# Designing a minibinder against flagellar protein FlgN

Target, FlgN from Sporolactobacillaceae: MIDAIVTKIEEMIDIHGTLNELARKKTQAIIQGDMKTLDHIVNQEEAATQKLAQLEDERVRLVQDFTKDTGGGTTFTELIEQAPESEREKLQHLQARLAENVFDLKHQNDLNQDLLKQSLEWVRVNVNLFNPKPQNPNYTNPKAQQKLPGEPRATRFDSRA

Starting binder: MKFEEFKESFEAFKEELEEEVLKVIGNEETKRVVKIIVTALAQNYILWYVIEEWLGKFFDIDQ

Predicted structure:
């Protein structure tokens, strides 16, 4: 029966809503330099992410039971294709709701990633200014030269790949 | 890229950064701030991976 799968998807939509709210508050905490609030938000994000993983495990099992006689896959699109005609419009609506929340979260999370990287680089610059030890630019094995001052490591933190 | 391989590489990088940065910082309040920022970045990266997995798994979007 598909009703249990629908319930899980609705719970997942709610968790993504919670993550969106946290991501927006995270942006403000980073901009304001409010480290106590940031730390609190990160703990809440961790809990919400773990709940989402739990819901996903349950959804996968329910979909596998639904599709074991049909041999279909587990994507949302594949679920819609395998579902009875009477359920397809409902599932398409849920897919649209989930997609909206996921893409909103992606946008906010990308922004927060950039802001956090800038915050960390600001700290690195200030630490180096008060720590003028000489560096040896010829000090390198191939991997080790990626650790020298100068900003090649900043591009490693860039999640855009 | 597999999540576990990426996670291991990121965790190794995070530990190295924490050791190198924290070693030169003498102020405990500044160390705490750095730890919070690094932890937030790690969680942000985990969330990024979860989002990308959902895009591929739920919506049949590659990469």
């Amino acid at each position: 029966m598909i009703d249990a799968i629908v319930t899980k998807i609705e719970e997942m939509i709610d968790i993504h809503g919670t993550l969106n709210e946290l991501a927006r508050k995270k942006t403000q905490a980073i901009i304001q330099g409010d480290m106590k609030t940031l730390d609190h938000i990160v703990n809440q994000e961790e809990a919400a992410t773990q709940k989402l993983a739990q819901l996903e495990d349950e959804r996968v099992r329910l979909v596998q039971d639904f599709t074991k006689d049909t041999g279909g896959g587990t994507t949302f699109t594949e679920l819609i294709e395998q579902a009875p005609e009477s359920e397809r419009e409902k599932l398409q609506h849920l897919q649209a709701r989930l997609a909206e929340n996921v893409f909103d979260l992606k946008h906010q999370n990308d922004l927060n990633q950039d802001l956090l990287k800038q915050s960390l680089e600001w700290v690195r610059v200030n630490v180096n200014l008060f720590n003028p030890k000489p560096q040896n630019p010829n000090y390198t094995n191939p991997k080790a030269q990626q650790k020298l001052p100068g900003e090649p490591r900043a591009t490693r933190f860039d999640s855009r790949a | 890229m597999k999540f576990e391989e990426f996670k291991e590489s990121f965790e190794a990088f995070k530990e190295e950064l924490e050791e190198e940065v924290l070693k030169v910082i003498g102020n405990e309040e500044t160390k705490r701030v750095v730890k919070i920022i690094v932890t937030a970045l790690a969680q942000n990266y985990i969330l990024w991976y979860v989002i990308e997995e959902w895009l591929g798994k739920f919506f049949d979007i590659d990469q």

All structures and effects on binding described here are computed, not measured.

## Round 1: glutamate in place of Val24, serine in place of Asn44, isoleucine in place of Trp54

In the binder's first helix, Val24 rests on target Val127. In its second, Asn44 hydrogen-bonds to target Asn109 and meets Asn112, Gln113 and Leu116, while Trp54 covers target Met12, His16, Leu52, Glu56 and Leu98.

Predicted affinity is higher, and all three replacements are carried forward. Glu24 only grazes target Val127, Ser44 hydrogen-bonds to target Asn109 and Gln113, and Ile54 keeps target Met12, Leu52 and Glu56. Binder Ala40 gains a backbone hydrogen bond to target Lys26. Smaller side chains may let the helix settle better, though no single replacement can be credited.

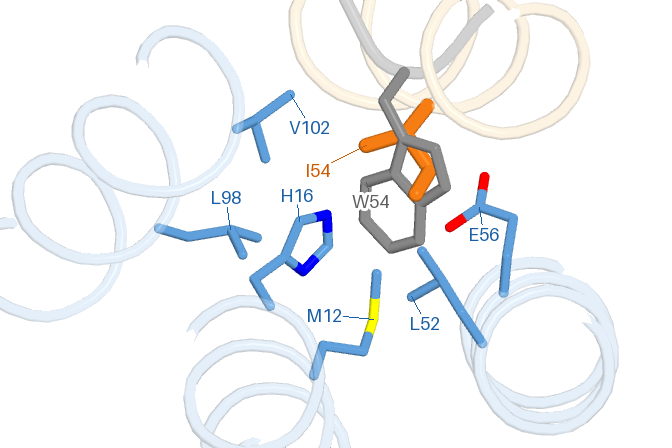
Isoleucine (orange) in place of Trp54 (gray), with target Met12, His16, Leu52, Glu56 and Leu98 (blue). Only one of the repeated predictions is pictured each time, with dashes for its possible hydrogen bonds; the text follows the consensus of the predictions, so the two can differ.

## Round 2: aspartate in place of Gly26, glycine in place of Ala40, glutamate in place of Trp48

Gly26, in the loop between the binder's helices, has no lasting partner. In the second helix, Ala40 bonds to target Lys26 and touches Leu38 and Leu116, while Trp48 brushes target Asn109, Asp110 and Gln113.

The combination is expected to enhance affinity and becomes the best design so far. Asp26 stays free, Gly40 retains only the backbone bond, and Glu48 lies near the like-charged target Asp110. These contacts do not explain the gain.

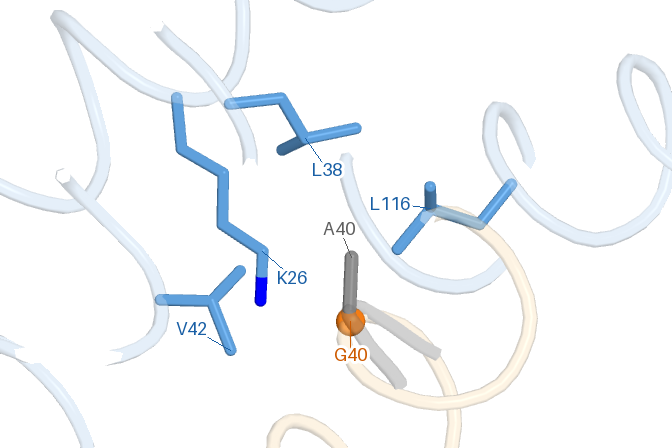
Glycine in place of Ala40, with target Lys26, Leu38, Val42 and Leu116.

## Round 3: threonine in place of Val33, arginine in place of Lys35, alanine in place of Val50

Along the binder's second helix, Val33 touches target Met35, Lys35 has no regular partner, and Val50 sits against target Leu52 and Ala53.

Predicted affinity is about the same, so the replacements are dropped. Thr33, shaped like valine, still meets target Met35, and Arg35 stays unengaged. Ala50 only skims target Thr49 and Leu52, suggesting that the valine's packing contributes little.

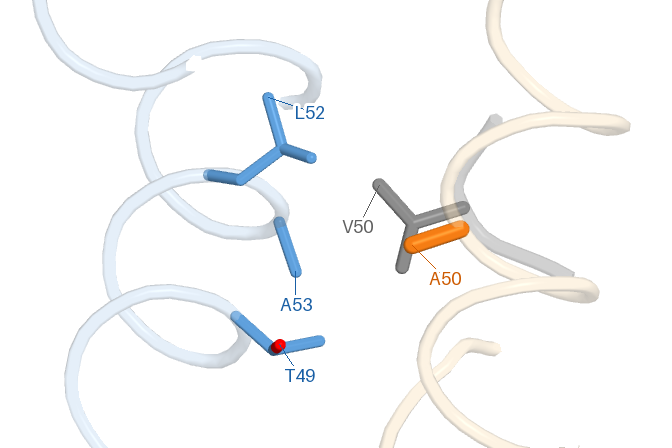
Alanine in place of Val50, with target Thr49, Leu52 and Ala53.

## Round 4: tryptophan in place of Phe13, serine in place of Thr39, arginine in place of Lys57

Phe13, in the binder's first helix, leans on target Thr155. In the second, Thr39 grazes target Val42, and Lys57 makes a backbone hydrogen bond to target Thr74.

Little change in affinity is expected, and nothing is kept. Trp13 loses its partner, Ser39 still grazes target Val42, and Arg57 trades the bond for glancing contacts around target Glu56 and Thr74. The lost interactions appear dispensable.

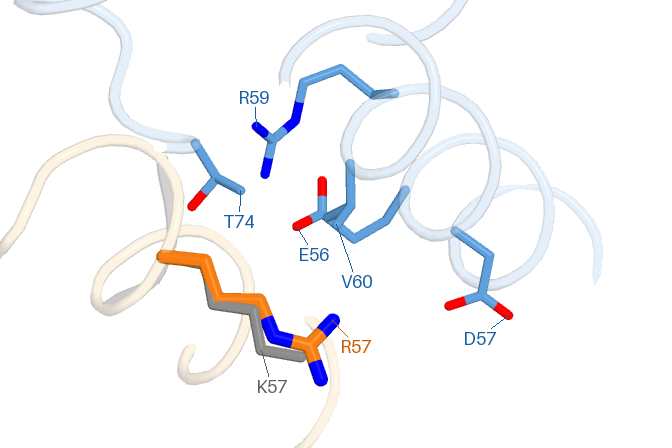
Arginine in place of Lys57, with target Glu56, Asp57, Arg59, Val60 and Thr74.

## Round 5: serine in place of Lys23, phenylalanine in place of Ile25

Binder Lys23, late in the first helix, makes no lasting contact. Ile25, in the adjoining loop, touches target Val127.

The pair leaves predicted affinity essentially unchanged and is set aside. Ser23 is also free, while the larger Phe25 spreads across target Val123, Arg124 and Val127. The extra coverage brings no evident benefit in this pairing.

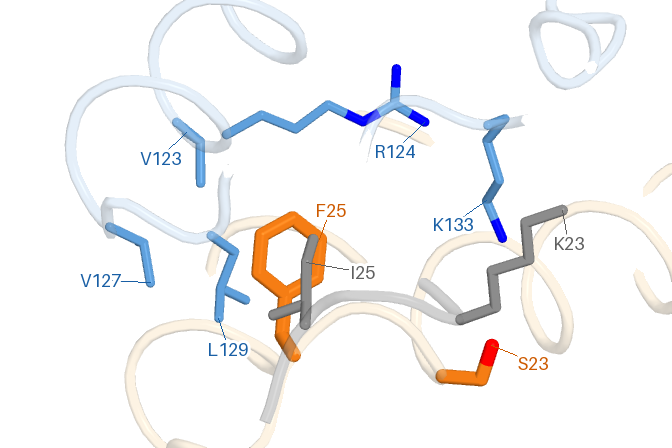
Phenylalanine in place of Ile25 and serine in place of Lys23, with target Val123, Arg124 and Val127.

## Round 6: tyrosine in place of Val33, tyrosine in place of Gln43, threonine in place of Val50

Binder Val33 meets target Met35, and Val50 meets target Leu52 and Ala53. Between them, Gln43 lies against target Val42, Glu45 and Glu46 and hydrogen-bonds to Thr49.

Predicted affinity holds level, and the best design so far stands. Tyr33 and Thr50 keep the same partners, while Tyr43 retains only target Val42 and Glu46. The glutamine's hydrogen bond therefore seems not to be essential.

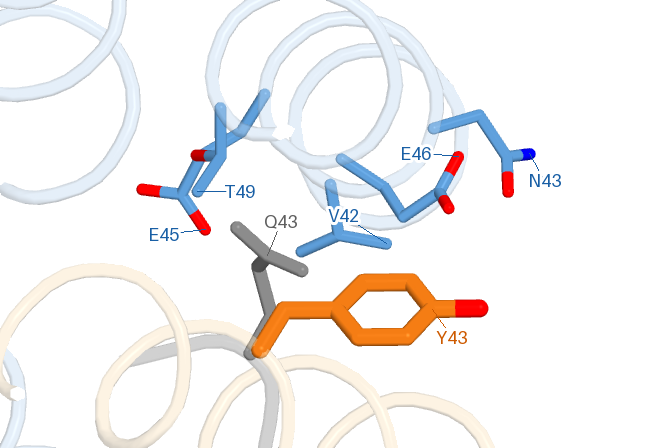
Tyrosine in place of Gln43, with target Val42, Glu45, Glu46 and Thr49.

## Round 7: aspartate in place of Ser44, isoleucine in place of Leu47, proline in place of Gln63

Midway along the binder's second helix, Ser44 bonds to target Asn109 and Gln113, and Leu47 nestles among target Leu19, Thr49, Leu105 and Asn109. The terminal Gln63 hydrogen-bonds to target Lys106.

No real shift in affinity is predicted, so none is retained. Asp44 forms a salt bridge with target Lys26 but also approaches Glu45, so attraction and repulsion may cancel. Ile47 exchanges target Leu19 for Glu45, and Pro63 loses contact.

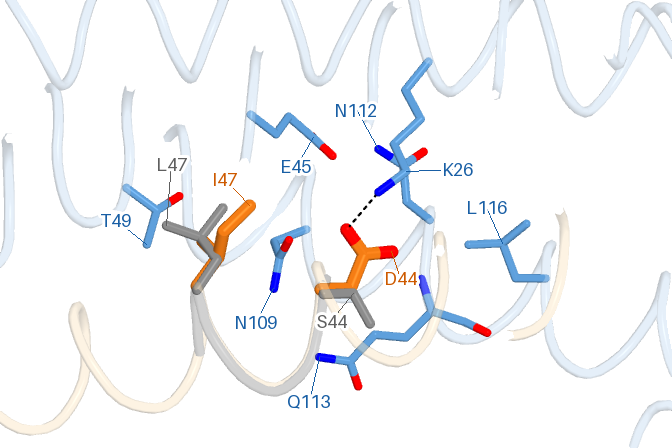
Aspartate in place of Ser44 and isoleucine in place of Leu47, with target Lys26, Glu45, Thr49, Asn109 and Gln113.

## Round 8: asparagine in place of Glu4, tyrosine in place of Ser9

Early in the binder's first helix, Glu4 brushes target Gln50 and Ser9 has no partner.

Expected affinity stays where it was, and both replacements are discarded. Asn4 loses touch with the target, and Tyr9 just reaches target Arg153. Both positions are probably too peripheral to matter much.

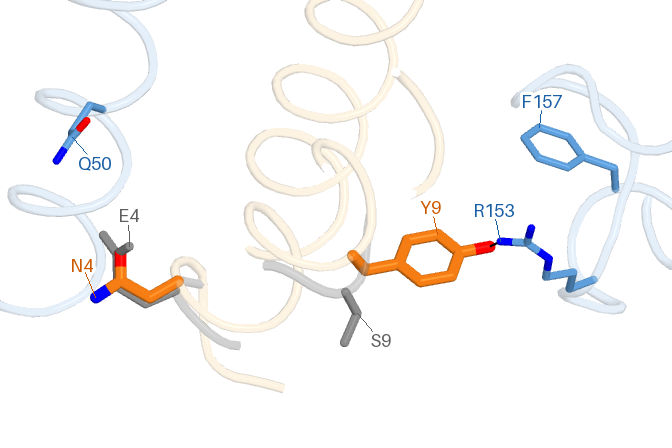
Tyrosine in place of Ser9 and asparagine in place of Glu4, with target Gln50, Arg153 and Phe157.

## Round 9: glutamate in place of Thr30, proline in place of Glu48, lysine in place of Glu52

In the binder's second helix, Thr30 skims target Val123, Glu48 lies near target Asp110, and Glu52 forms a salt bridge with target Lys106.

This set is expected to reduce affinity and is rejected. Glu30 and Lys52 find no partner, and Pro48 only grazes target Asn109. Binder Ile37, Gln43 and Leu47 lose their contacts with target Leu116, Val42 and Thr49, respectively. Proline cannot donate a backbone hydrogen bond and may distort the helix, though the broken salt bridge could also contribute.

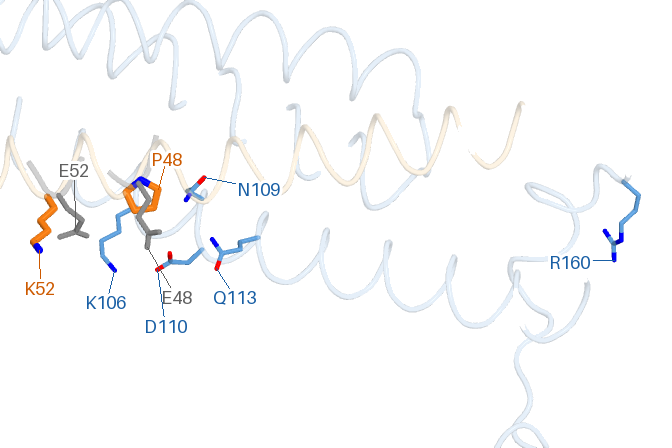
Proline in place of Glu48 and lysine in place of Glu52, with target Lys106, Asn109 and Asp110.

## Round 10: leucine in place of Ile37, glutamine in place of Lys57

Binder Ile37, in the second helix, fits against target Met35, Leu116, Ser119 and Leu120. Binder Lys57 has its backbone bond to target Thr74.

Predicted affinity hardly moves, and the pair is dropped. Leu37 keeps every partner but target Leu116, so this largely hydrophobic patch seems to accept either isomer. Gln57 preserves the backbone bond, which needs no side-chain charge.

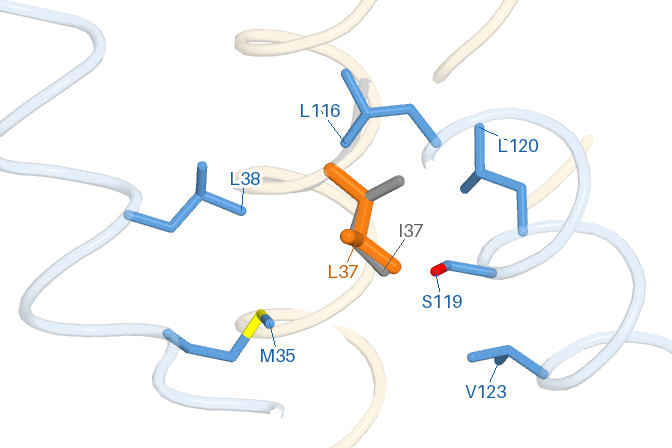
Leucine in place of Ile37, with target Met35, Leu116, Ser119 and Leu120.

## Round 11: tryptophan in place of Phe13, phenylalanine in place of Tyr49, leucine in place of Glu53

Binder Phe13 touches target Thr155. In the second helix, Tyr49 is unengaged and Glu53 brushes target Glu56.

The result is similar predicted affinity, so nothing is carried forward. Trp13 and Phe49 lack partners, and Leu53 still brushes target Glu56. The backbone bond to target Phe76 passes from binder Phe58 to Lys57, suggesting that this end of the helix can shift at little cost.

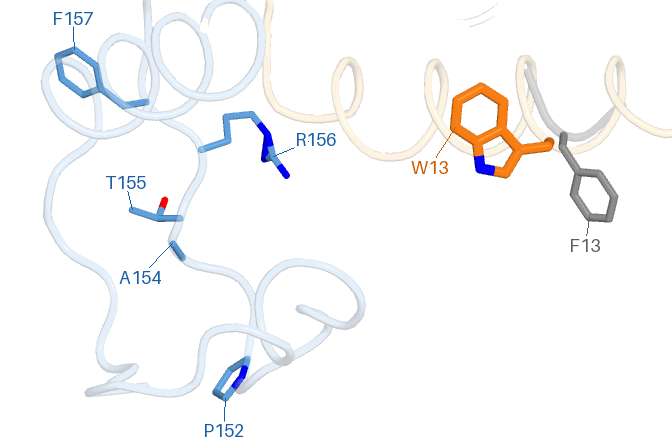
Tryptophan in place of Phe13, with target Pro152, Thr155 and Phe157.

## Round 12: leucine in place of Ile37, isoleucine in place of Leu47, phenylalanine in place of Tyr49

Binder Ile37 occupies the patch around target Met35 and Leu120, Leu47 the one around target Leu19 and Leu105, and Tyr49 has no partner.

Affinity is expected to be comparable, and the best design so far remains. Leu37 again gives up target Leu116, Ile47 again trades target Leu19 for Glu45, and Phe49 stays free. Hydrophobic character may matter more than exact branching at 37 and 47.

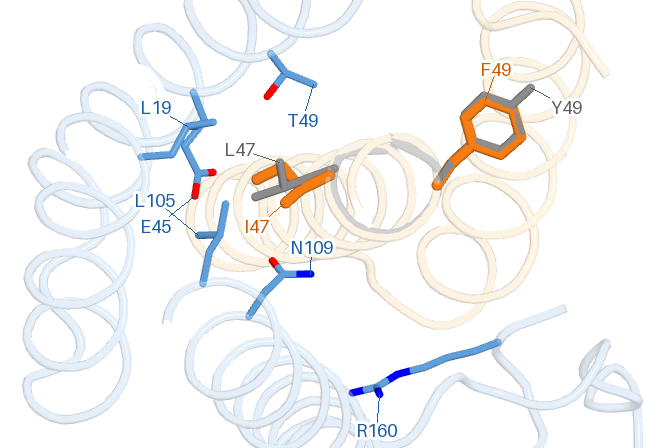
Isoleucine in place of Leu47 and phenylalanine in place of Tyr49, with target Leu19, Glu45, Thr49, Leu105 and Asn109.

## Round 13: histidine in place of Thr39, glutamate in place of Leu41, arginine in place of Tyr49

In the binder's second helix, Thr39 grazes target Val42, Leu41 lies across target Gln113, Leu116 and Lys117, and Tyr49 is free.

These replacements make little difference to predicted affinity and are not kept. His39 presses against target Val42 and hydrogen-bonds to Glu46, Glu41 retains only target Leu116, and Arg49 finds nothing. A gain at 39 may offset a loss at 41.

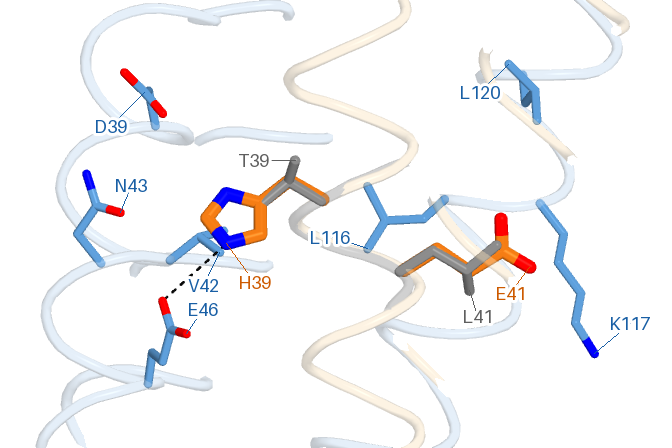
Glutamate in place of Leu41 and histidine in place of Thr39, with target Val42, Glu46, Leu116 and Lys117.

## Round 14: lysine in place of Glu52, leucine in place of Ile54

Binder Glu52 pairs with target Lys106, while Ile54 contacts target Met12, Leu52 and Glu56.

Predicted affinity is practically unchanged, and neither is adopted. Lys52 loses the salt bridge, and Leu54 swaps target Leu52 for Val102. Since the charge reversal is tolerated here, proline becomes the likelier cause of the decline in round 9.

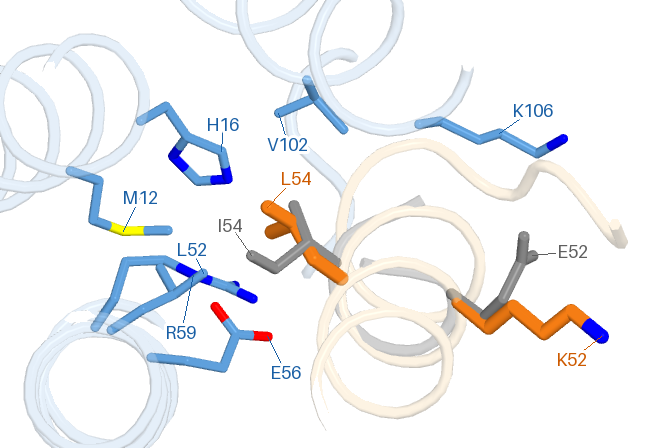
Leucine in place of Ile54 and lysine in place of Glu52, with target Met12, Leu52, Glu56, Val102 and Lys106.

## Round 15: valine in place of Leu41, isoleucine in place of Leu47, aspartate in place of Glu52

Binder Leu41 spans target Gln113, Leu116 and Lys117, Leu47 sits by target Leu19 and Leu105, and Glu52 bridges to target Lys106.

Neither higher nor lower affinity is predicted, so the set is dropped. Val41 reaches only target Leu116, Ile47 shifts toward target Glu45, and Asp52 keeps the salt bridge. Binder Gly40 loses its bond to target Lys26. These conservative replacements probably preserve enough of the fit.

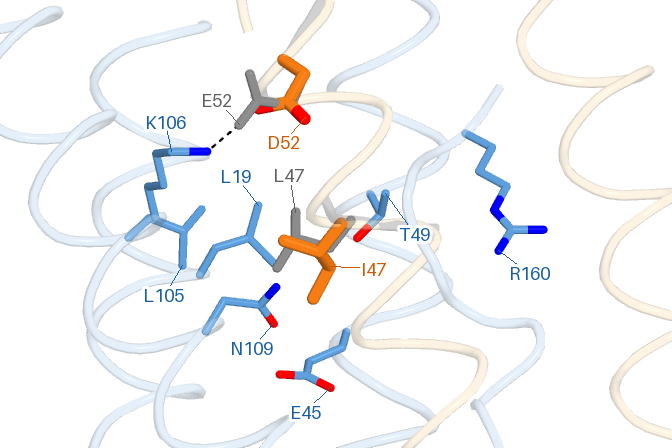
Isoleucine in place of Leu47 and aspartate in place of Glu52, with target Leu19, Glu45, Leu105 and Lys106.

## Round 16: proline in place of Phe3, arginine in place of Leu47, leucine in place of Glu48

Phe3, at the start of the binder's first helix, covers target Thr49, Gln50 and Ala53. Binder Leu47 contacts target Leu19, Thr49, Leu105 and Asn109, and Glu48 neighbours target Asp110.

Predicted affinity is lower, and the replacements are discarded. Pro3 keeps only target Ala53, and Leu48 skims target Lys106, Asn109 and Asp110. Arg47 hydrogen-bonds to target Thr49 but brings a charge against Leu19 and Leu105. Burying that charge is a plausible cost, though the other replacements may share responsibility.

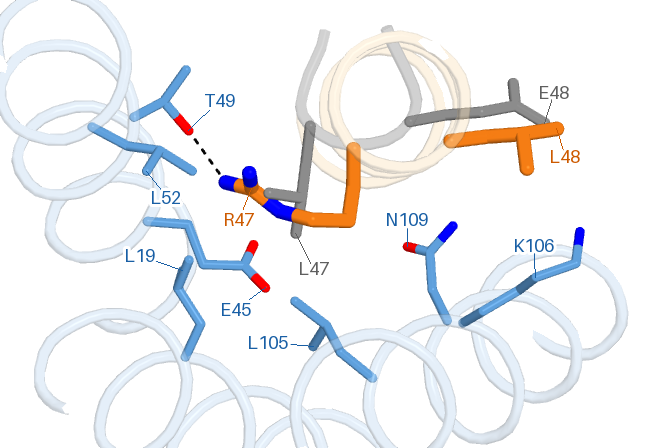
Arginine in place of Leu47 and leucine in place of Glu48, with target Leu19, Thr49, Leu105, Lys106 and Asn109.

## Round 17: isoleucine in place of Phe3, tryptophan in place of Val21, leucine in place of Ser44

In the binder's first helix, Phe3 lies over target Thr49, Gln50 and Ala53, and Val21 touches target Arg124. Binder Ser44 bonds to target Asn109 and Gln113.

Expected affinity is much the same, and nothing is retained. Ile3 makes only light contact, while Trp21 adds target Leu120. Leu44 fills the space among target Lys26, Asn109, Asn112, Gln113 and Leu116, but the hydrogen bonds from binder positions 44 and 40 to target Gln113 and Lys26 disappear. Added packing may balance these losses.

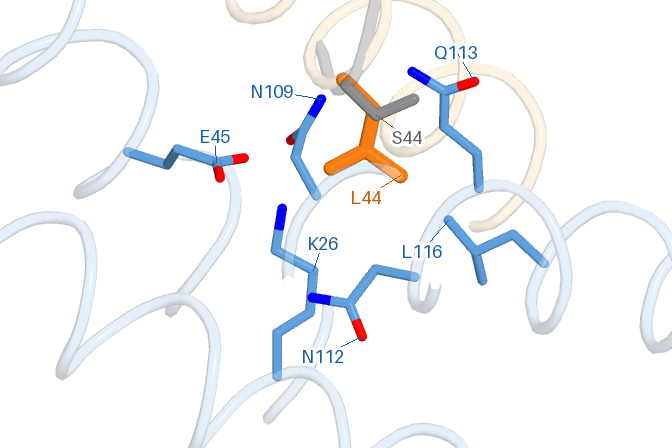
Leucine in place of Ser44, with target Lys26, Asn109, Asn112, Gln113 and Leu116.

## Round 18: isoleucine in place of Val21, phenylalanine in place of Ile25

Near the turn between the binder's helices, Val21 touches target Arg124 and Ile25 touches target Val127.

Together they are expected to enhance affinity, giving a new best design so far. Ile21 moves onto target Leu120, and Phe25 covers target Val123, Arg124 and Val127. Phe25 made the same contacts without benefit in round 5, so the gain may come from Ile21 or from both residues covering this largely hydrophobic stretch together.

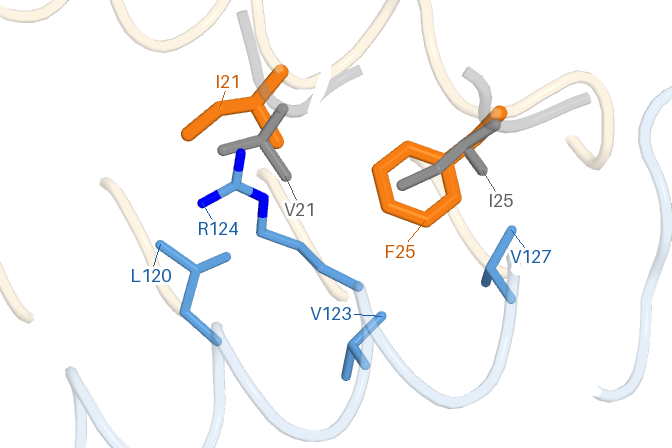
Phenylalanine in place of Ile25 and isoleucine in place of Val21, with target Leu120, Val123, Arg124 and Val127.

## Round 19: serine in place of Lys23, arginine in place of Lys35, alanine in place of Val50

Binder Lys23 and Lys35 have no lasting partners, and Val50 rests on target Leu52 and Ala53.

Predicted affinity stays level, so these are left out. Ser23 and Arg35 remain free, and Ala50 only brushes target Thr49 and Leu52, again suggesting that position 50 contributes little.

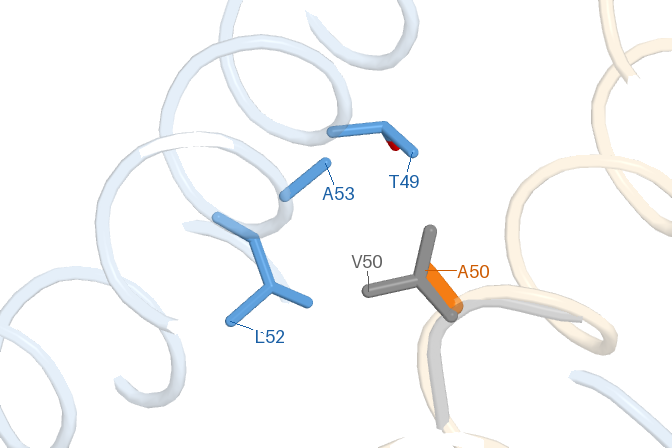
Alanine in place of Val50, with target Thr49, Leu52 and Ala53.

## The final design

The best design overall combines the replacements from rounds 1, 2 and 18. Its predicted affinity is far higher than the starting binder's, and its interface is modelled with confidence.

Final binder: MKFEEFKESFEAFKEELEEEILKEFDNEETKRVVKIIVTGLAQSYILEYVIEEILGKFFDIDQ

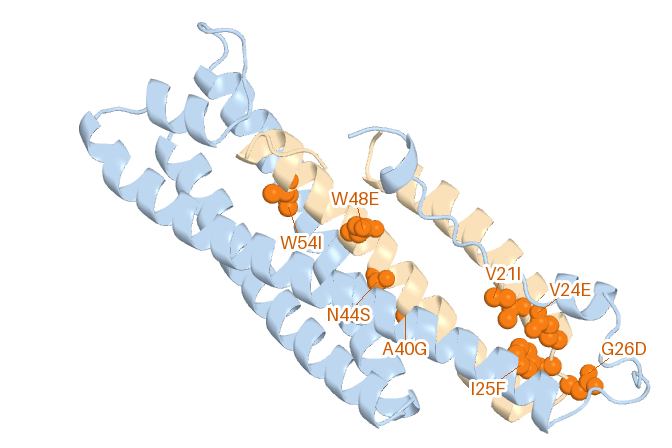
The whole final complex, with the target pale blue, the binder pale orange and side chains that differ from the start as orange spheres.

## What FlgN wants from a binder

The predictions favor a long helix with hydrophobic side chains along one face. Binder Ile36 and Ile37 meet the patch around target Met35, Leu47 and Ile51 meet target Leu105, and Ile54 meets target Met12 and Leu52. Leucine or isoleucine serves at 37, 47 and 54. Binder Leu55, Phe58 and Phe59 extend this face over target Val102, Phe76 and Leu98, although they and positions 36 and 51 are never varied. Near the binder's turn, the favored pair is Ile21 with Phe25, covering target Leu120 to Val127.

In the polar middle, the best design has binder Gly40 and Ser44 hydrogen-bonding to target Lys26, Asn109 and Gln113, though 44 also accepts aspartate or leucine. Binder Glu24 and Glu52 form salt bridges with target Arg124 and Lys106, the latter apparently optional. Binder positions 23, 33, 35, 49 and 50 tolerate the replacements tried.

The predictions argue against proline within the second helix and a charge at 47, though each appears only alongside other replacements. Both sets with lower predicted affinity also remove binder Glu48, so it is safer kept despite the nearby target Asp110.